Mutating a nanobody against a Weissella nucleotidyltransferase domain protein

The target was a polymerase beta nucleotidyltransferase domain-containing protein from Weissella, possibly just one domain of it: MLLNLPTEKLSLNEIKQRVKSIFSQYDIKKAYIYGSYVNGNFDFTSDYDLLLDGFYGKGQPFIGHKASLRELQRKLEKALNREVDIILLSNLMSPSTNKLDEEFKQNVKRDMVLIYGE

The starting nanobody was: QVQLQESGGGLVQAGGSLRVSCAASGRTSRVRDMAWFRQAPGKEREFLAAMLKTGRIYYGDSVRGRFTISRDYAKNSVDLQLDGLRPEDTAVYYCAALELPLNPLLEEEYDYWGQGTQVTVSS

All structures and outcomes described here came from computation, and none from experiment. Residues are numbered sequentially along each chain, without an antibody scheme.

The site on the target ran from a helix carrying Lys66, Leu69, Arg70, Gln73 and Glu77, across Glu83 and the strand from Val84 to Leu88, to a loop and helix spanning Ser94 to Phe104. The nanobody's CDR1 set three arginines against acidic residues, CDR2 lay mostly along the far loop and helix, and CDR3 covered the first helix and part of the strand. Each variant was built on, and compared with, the best design so far, called the parent.

The first variant changed Glu99 to Ser in CDR3, and it ranked higher. The glutamate had formed a salt bridge with target Arg70, whereas serine only grazed Arg70 and Gln73. Elsewhere, binder Lys53 gained a salt bridge to target Asp49, while binder Arg56 lost both its bridge to target Asp101 and its closeness to the like-charged Lys105. These contacts offered no clear explanation for the gain. Ser99 was carried forward.

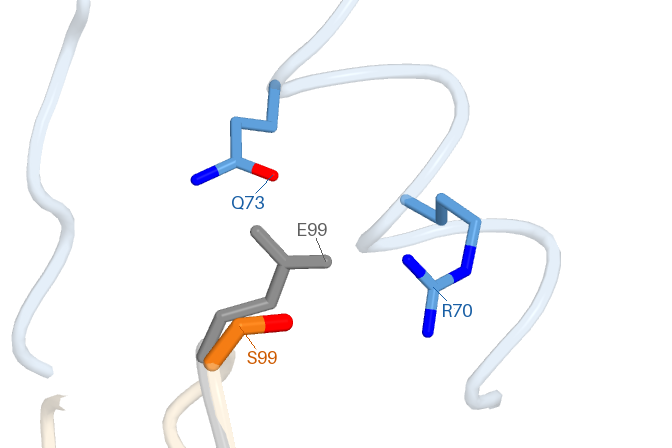
Glu99 to Ser beside target Arg70 and Gln73, with the old side chain gray, the new one orange and target residues blue. Each close-up shows one of several predicted models, with close polar atoms joined by dashes; the discussion ignores those that don't recur across predictions.

Thr54 to Pro in CDR2, with Leu100 to Tyr in CDR3, gave a large predicted loss. The threonine had rested against target Phe104, and the leucine against target Leu69, Arg70 and Gln73. The variant could not be placed reliably on the target. Proline may have distorted its loop, or tyrosine may have crowded the helix.

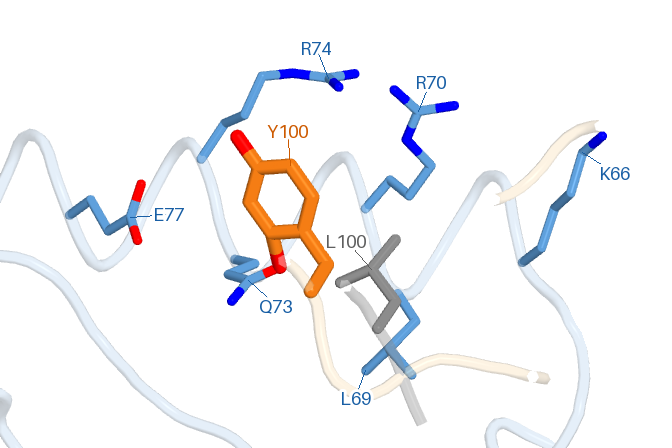
Binder Leu100 to Tyr, with target Leu69, Arg70 and Gln73.

Gly55 to Tyr and Ile57 to Leu, both in CDR2, together ranked higher. Their backbone hydrogen bonds, to target Asn98 and Thr97 respectively, survived. Where glycine had offered no side chain, the tyrosine lay against target Leu100, Asp101 and Phe104, and the leucine added contact with Asn98. Binder Arg56 also returned to target Asp101 and Lys105. Covering more surface while preserving the backbone bonds probably accounted for the gain, and both mutations entered the parent.

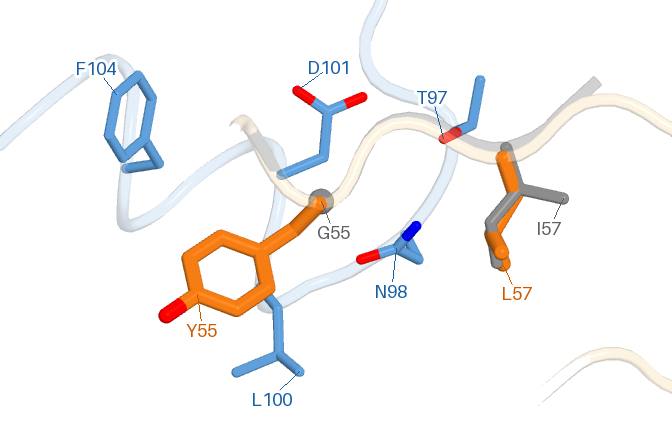
Gly55 to Tyr and Ile57 to Leu, with target Thr97, Asn98, Leu100, Asp101 and Phe104.

In CDR1, Ser29 to His was expected to hurt. Histidine hydrogen-bonded to target Glu83 just as serine had, although binder Pro101 lost touch with target Ile87. A small side chain may have fitted more easily, but the contacts did not settle the matter.

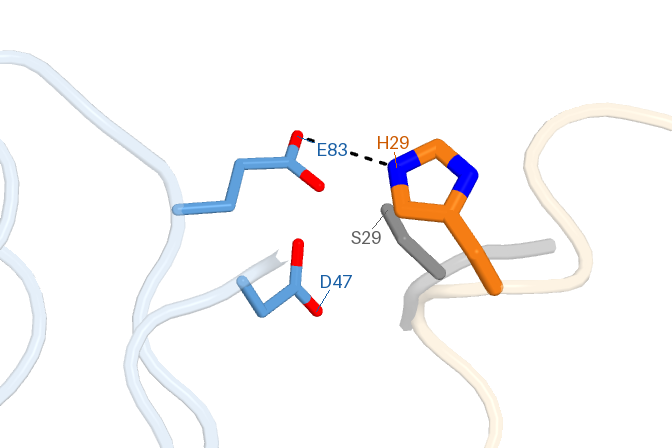
Ser29 to His, with target Asp47 and Glu83.

Pairing Arg32 to Ile in CDR1 with Glu109 to Trp in CDR3 brought a predicted loss. The arginine had made a salt bridge to target Asp85 and a hydrogen bond to the Ile86 backbone, and isoleucine hardly reached either. Tryptophan kept the backbone bond to target Lys66 and added packing against Phe62, Ile63 and Lys66. Several CDR2 contacts shifted too. The added nonpolar contact perhaps could not make up for the polar bonds lost at the strand.

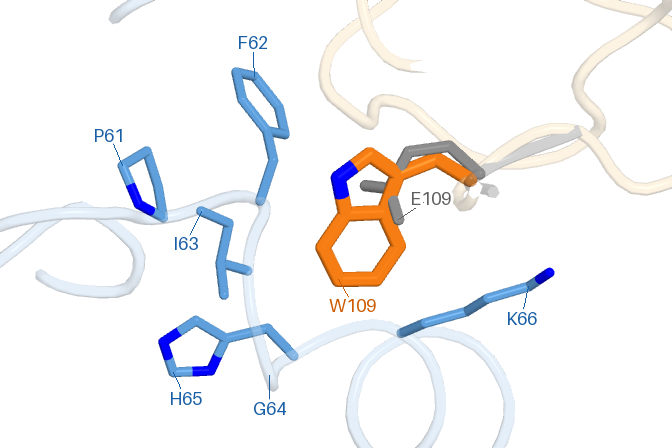
Glu109 to Trp, with target Phe62, Ile63 and Lys66.

A variant with Arg32 to Tyr and, in CDR3, Pro101 to Ala ranked lower. Tyrosine hydrogen-bonded to target Asp85 and the Ile86 backbone, but had no charge for a salt bridge. Alanine only skimmed target Leu69, Ile86, Ile87 and Leu88, the hydrophobic patch where the proline ring had sat. Either the lost charge or the thinner packing could have been responsible.

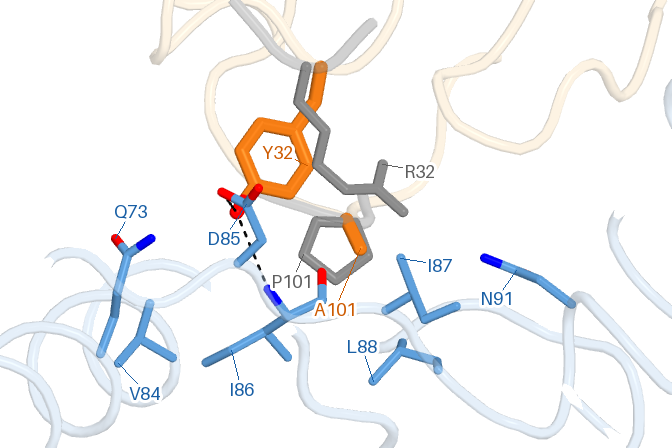
Pro101 to Ala and Arg32 to Tyr, with target Asp85, Ile86, Ile87 and Leu88.

Arg27 to Tyr in CDR1, combined with Tyr55 to Leu, was expected to hurt. At position 27, a salt bridge to target Glu83 gave way to a neutral hydrogen bond and packing. Leucine at 55 still met target Leu100 and Asp101 but missed Phe104, and binder Arg56 lost its salt bridge. Both loops therefore gave something up, and their shares could not be separated.

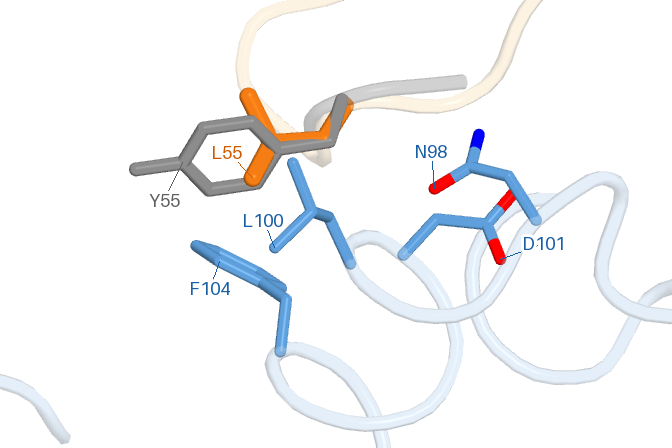
Tyr55 to Leu, with target Asn98, Leu100, Asp101 and Phe104.

With Thr54 to Ser and Leu57 to Arg, the nanobody ranked far lower. In the parent, these side chains had touched target Phe104 and Asn98 respectively, but the variant yielded no trustworthy model of the complex. Serine lacks threonine's methyl group, and arginine adds length and charge, so either might have unsettled CDR2.

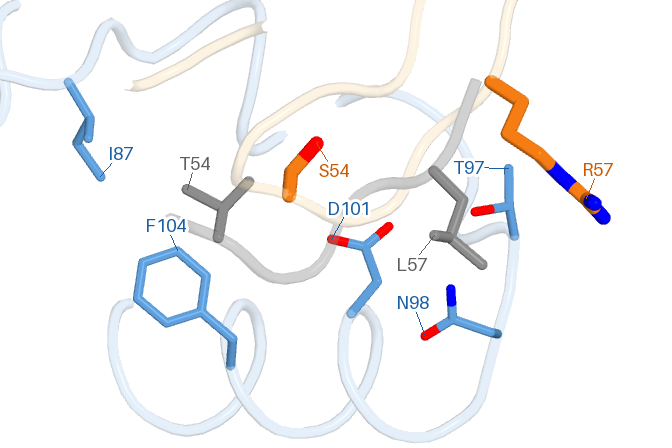
Thr54 to Ser and Leu57 to Arg, with target Thr97, Asn98 and Phe104.

Changing Ser99 to Glu, the starting residue, left the ranking about the same. The salt bridge to target Arg70 returned, and binder Pro101 lost contact with target Ile87. Serine's earlier advantage thus seemed to depend on the surrounding design, and an extra salt bridge did not guarantee a gain. The parent kept Ser99.

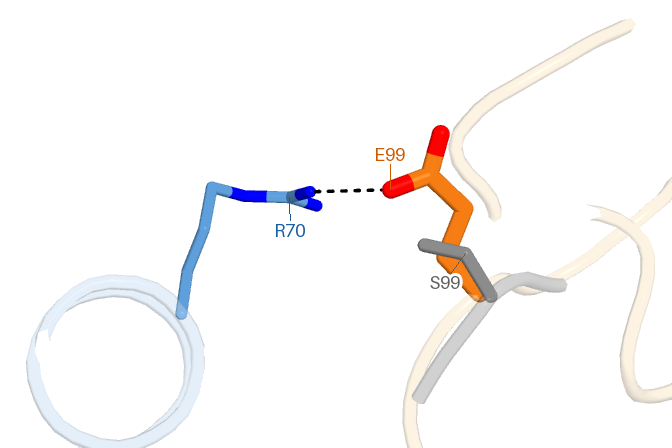
Ser99 to Glu, with target Arg70.

Arg27 to Ser together with Leu57 to Ile produced a predicted loss. Serine made no lasting contact where arginine had paired with target Glu83. Isoleucine held the backbone bond to target Thr97 but no longer leaned on Asn98, and binder Pro101 again slipped from target Ile87. The result was consistent with a role for charge at 27, side-chain shape at 57, or both.

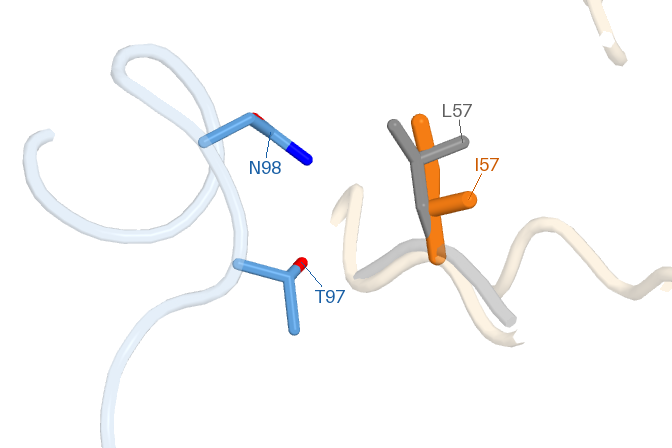
Leu57 to Ile, with target Thr97 and Asn98.

Two CDR3 mutations, Leu100 to His and Leu106 to Val, jointly ranked lower. Histidine stayed against target Leu69 and Arg70 and traded packing with Gln73 for a hydrogen bond, while the contact between binder Pro101 and target Ile87 dropped out. Position 106 had no stable target contact before or after. The helix face may have preferred a nonpolar partner, though valine could have altered the loop indirectly.

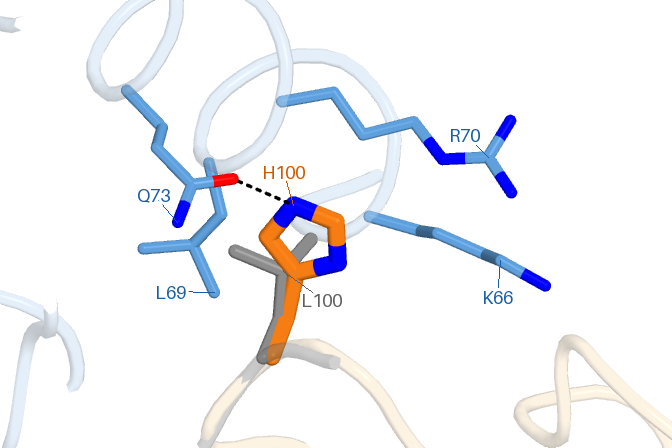
Binder Leu100 to His, with target Lys66, Leu69, Arg70 and Gln73.

The combination of Arg30 to Pro in CDR1 and Tyr55 to Trp was expected to hurt. Tryptophan reached the same target residues as tyrosine. Proline, however, gave up the salt bridge to target Glu77, and nearby binder Arg32 lost its bond to the target Ile86 backbone. That made CDR1 the likelier source of the loss, without clearing the tryptophan.

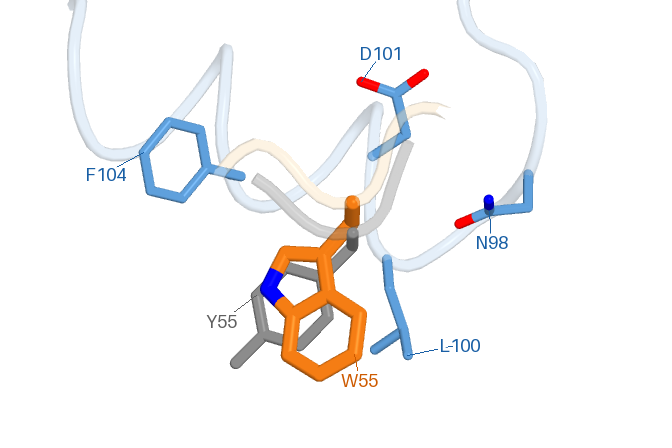
Tyr55 to Trp, with target Asn98, Leu100, Asp101 and Phe104.

Thr54 to Leu with Pro101 to Ala led to a large predicted loss. The parent's residues had contacted target Phe104 and the patch around Ile86, but the variant's position on the target was too uncertain to read. Ala101 had appeared earlier in a complex that held together, whereas all three variants altering Thr54 lacked a dependable placement. This pointed to a tight requirement for threonine, although it was never mutated alone.

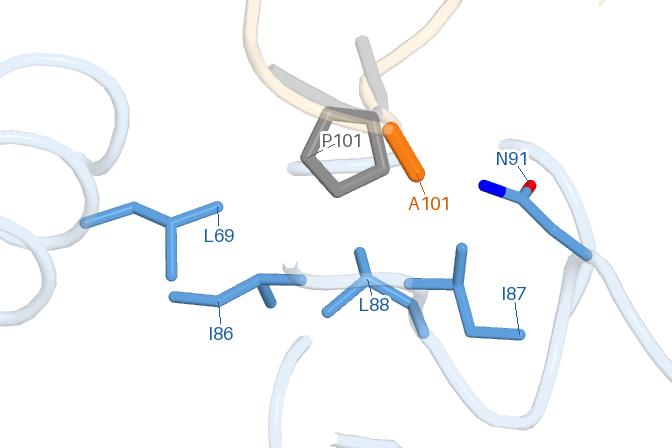
Pro101 to Ala, with target Leu69, Ile86, Ile87 and Leu88.

Ser29 to Ile plus Tyr55 to Leu ranked lower. Isoleucine had no hydroxyl to bond with target Glu83, and leucine again fell short of target Phe104. The salt bridges from binder Arg30 to target Glu77 and from binder Arg56 to target Asp101 also disappeared. Losses in either loop could have contributed.

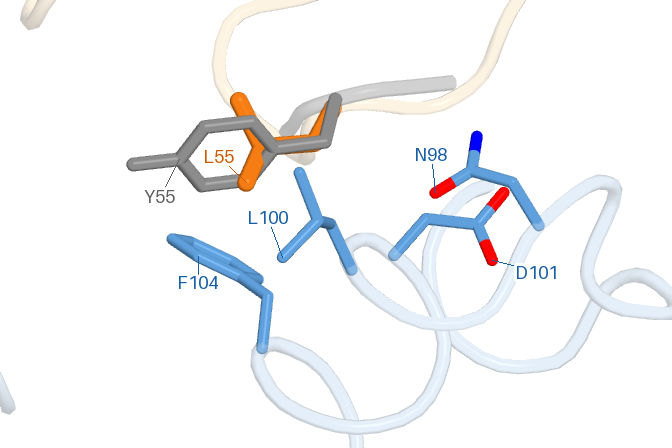
Tyr55 to Leu, shown near target Asn98, Leu100, Asp101 and Phe104.

Arg56 to Ser in CDR2, alongside Ser99 to Glu, made little predicted difference. The arginine had bonded to the target Pro95 backbone, touched Thr97 and paired with Asp101, but it had also sat near the positive Lys105. Serine made only a hydrogen bond to target Asp101, while the new glutamate bridged to target Arg70 and Arg74. Lost contacts may have been balanced by relieved repulsion and new charge pairs. Neither mutation was kept.

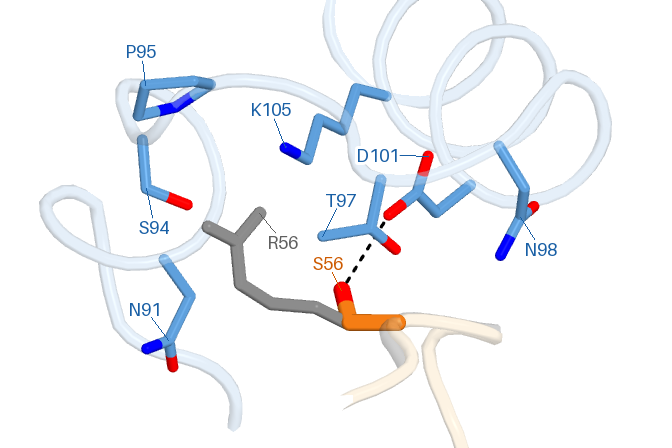
Arg56 to Ser, with target Pro95, Thr97, Asp101 and Lys105.

A variant carrying Ser29 to Asp and, in CDR3, Tyr110 to Asn ranked far lower. Aspartate replaced a hydrogen bond to target Glu83 with a negative charge beside it. Position 110 only brushed target Lys66 in either form, and binder Leu100 and Pro101 lost contact with target Gln73 and Ile87 respectively. Repulsion between the carboxylates was a plausible cause, though the tyrosine may also have supported CDR3.

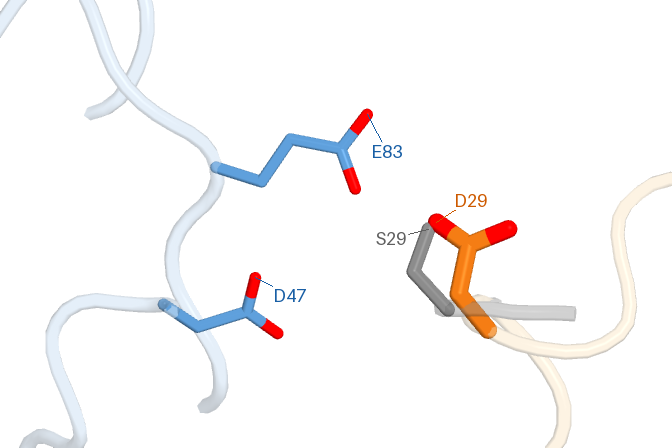
Ser29 to Asp, with target Asp47 and Glu83.

Pro101 to Asp and Glu109 to Gln, both in CDR3, gave a predicted gain. The aspartate gave up much of proline's hydrophobic contact, but stayed against target Ile87 and hydrogen-bonded to Asn91 and the Leu88 backbone. Glutamine preserved the backbone bond to target Lys66. Binder Arg56 gained packing and a backbone bond at target Ser94 while losing its salt bridge, and binder Arg32 lost its bond to target Ile86. The aspartate's new hydrogen bonds were a likely benefit, though removing the charge at 109 may also have mattered. Both mutations joined the parent.

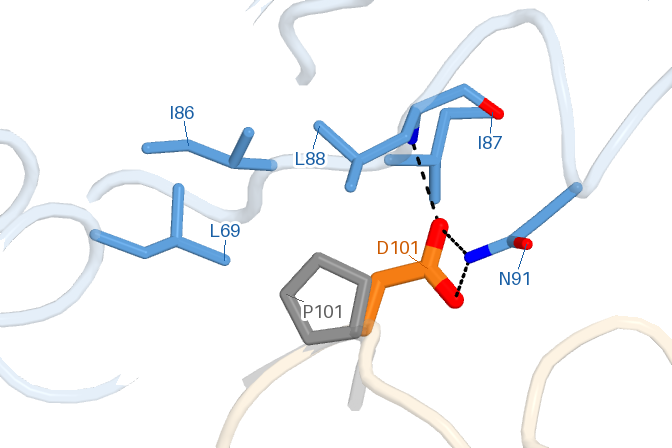
Pro101 to Asp, with target Ile87, Leu88 and Asn91.

On that parent, binder Asp101 to Tyr ranked lower. Tyrosine lay against target Ile87, Leu88 and Asn91 and still hydrogen-bonded to Asn91, but the bond to the Leu88 backbone was gone. Binder Arg56 left target Ser94 and regained its salt bridge. This single change suggested that a short side chain accepting a backbone hydrogen bond suited the spot better than a large ring.

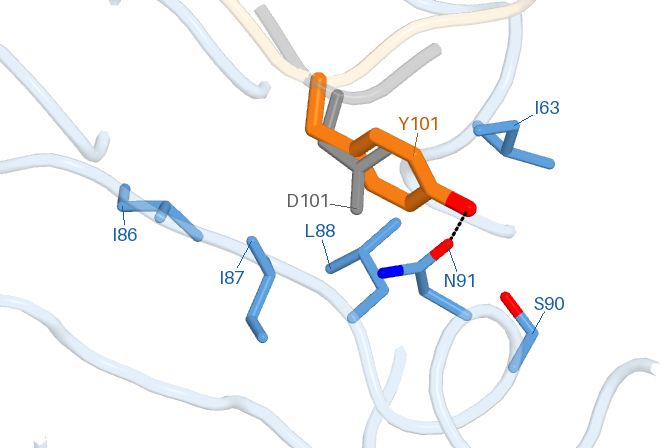
Binder Asp101 to Tyr, with target Ile87, Leu88 and Asn91.

The best design overall carried Gly55 to Tyr, Ile57 to Leu, Glu99 to Ser, Pro101 to Asp and Glu109 to Gln. It ranked far higher than the start, and its interface was predicted with confidence. Its sequence was: QVQLQESGGGLVQAGGSLRVSCAASGRTSRVRDMAWFRQAPGKEREFLAAMLKTYRLYYGDSVRGRFTISRDYAKNSVDLQLDGLRPEDTAVYYCAALSLDLNPLLEEQYDYWGQGTQVTVSS

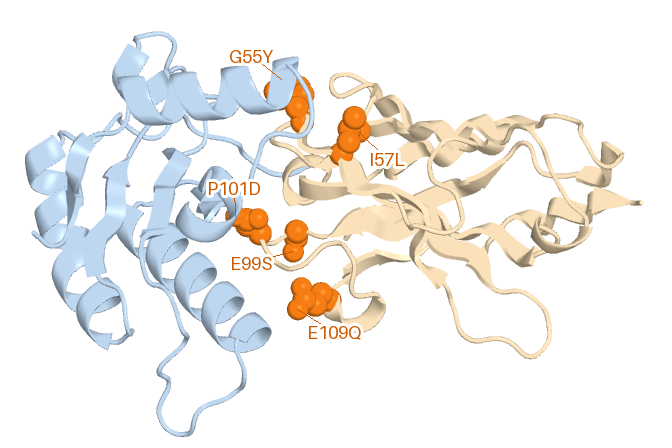
The whole final complex, with the target pale blue, the binder pale orange and side chains that differ from the start as orange spheres.

So what did this target want from a binder? In CDR1, the predictions favored arginines at 27, 30 and 32, facing target Glu83, Glu77 and Asp85, with a small, neutral hydrogen-bond donor at 29. In CDR2, they favored threonine at 54 and tyrosine at 55 against target Phe104, and leucine at 57 beside target Asn98. In CDR3, they favored leucine at 100 on the target helix and aspartate at 101 bonding to target Leu88 and Asn91, accompanied by glutamine at 109. Binder Lys53, Leu102 and Asp111 also carried the interface but were never varied, while positions 56 and 99 appeared more tolerant.

The predictions argued against removing the CDR1 arginines, placing an acid beside target Glu83, replacing binder Thr54, or trading polar bonds at the strand for bulk. Because most mutations came in pairs, the preferences with the most direct support were serine over histidine at binder position 29 and aspartate over tyrosine at binder position 101.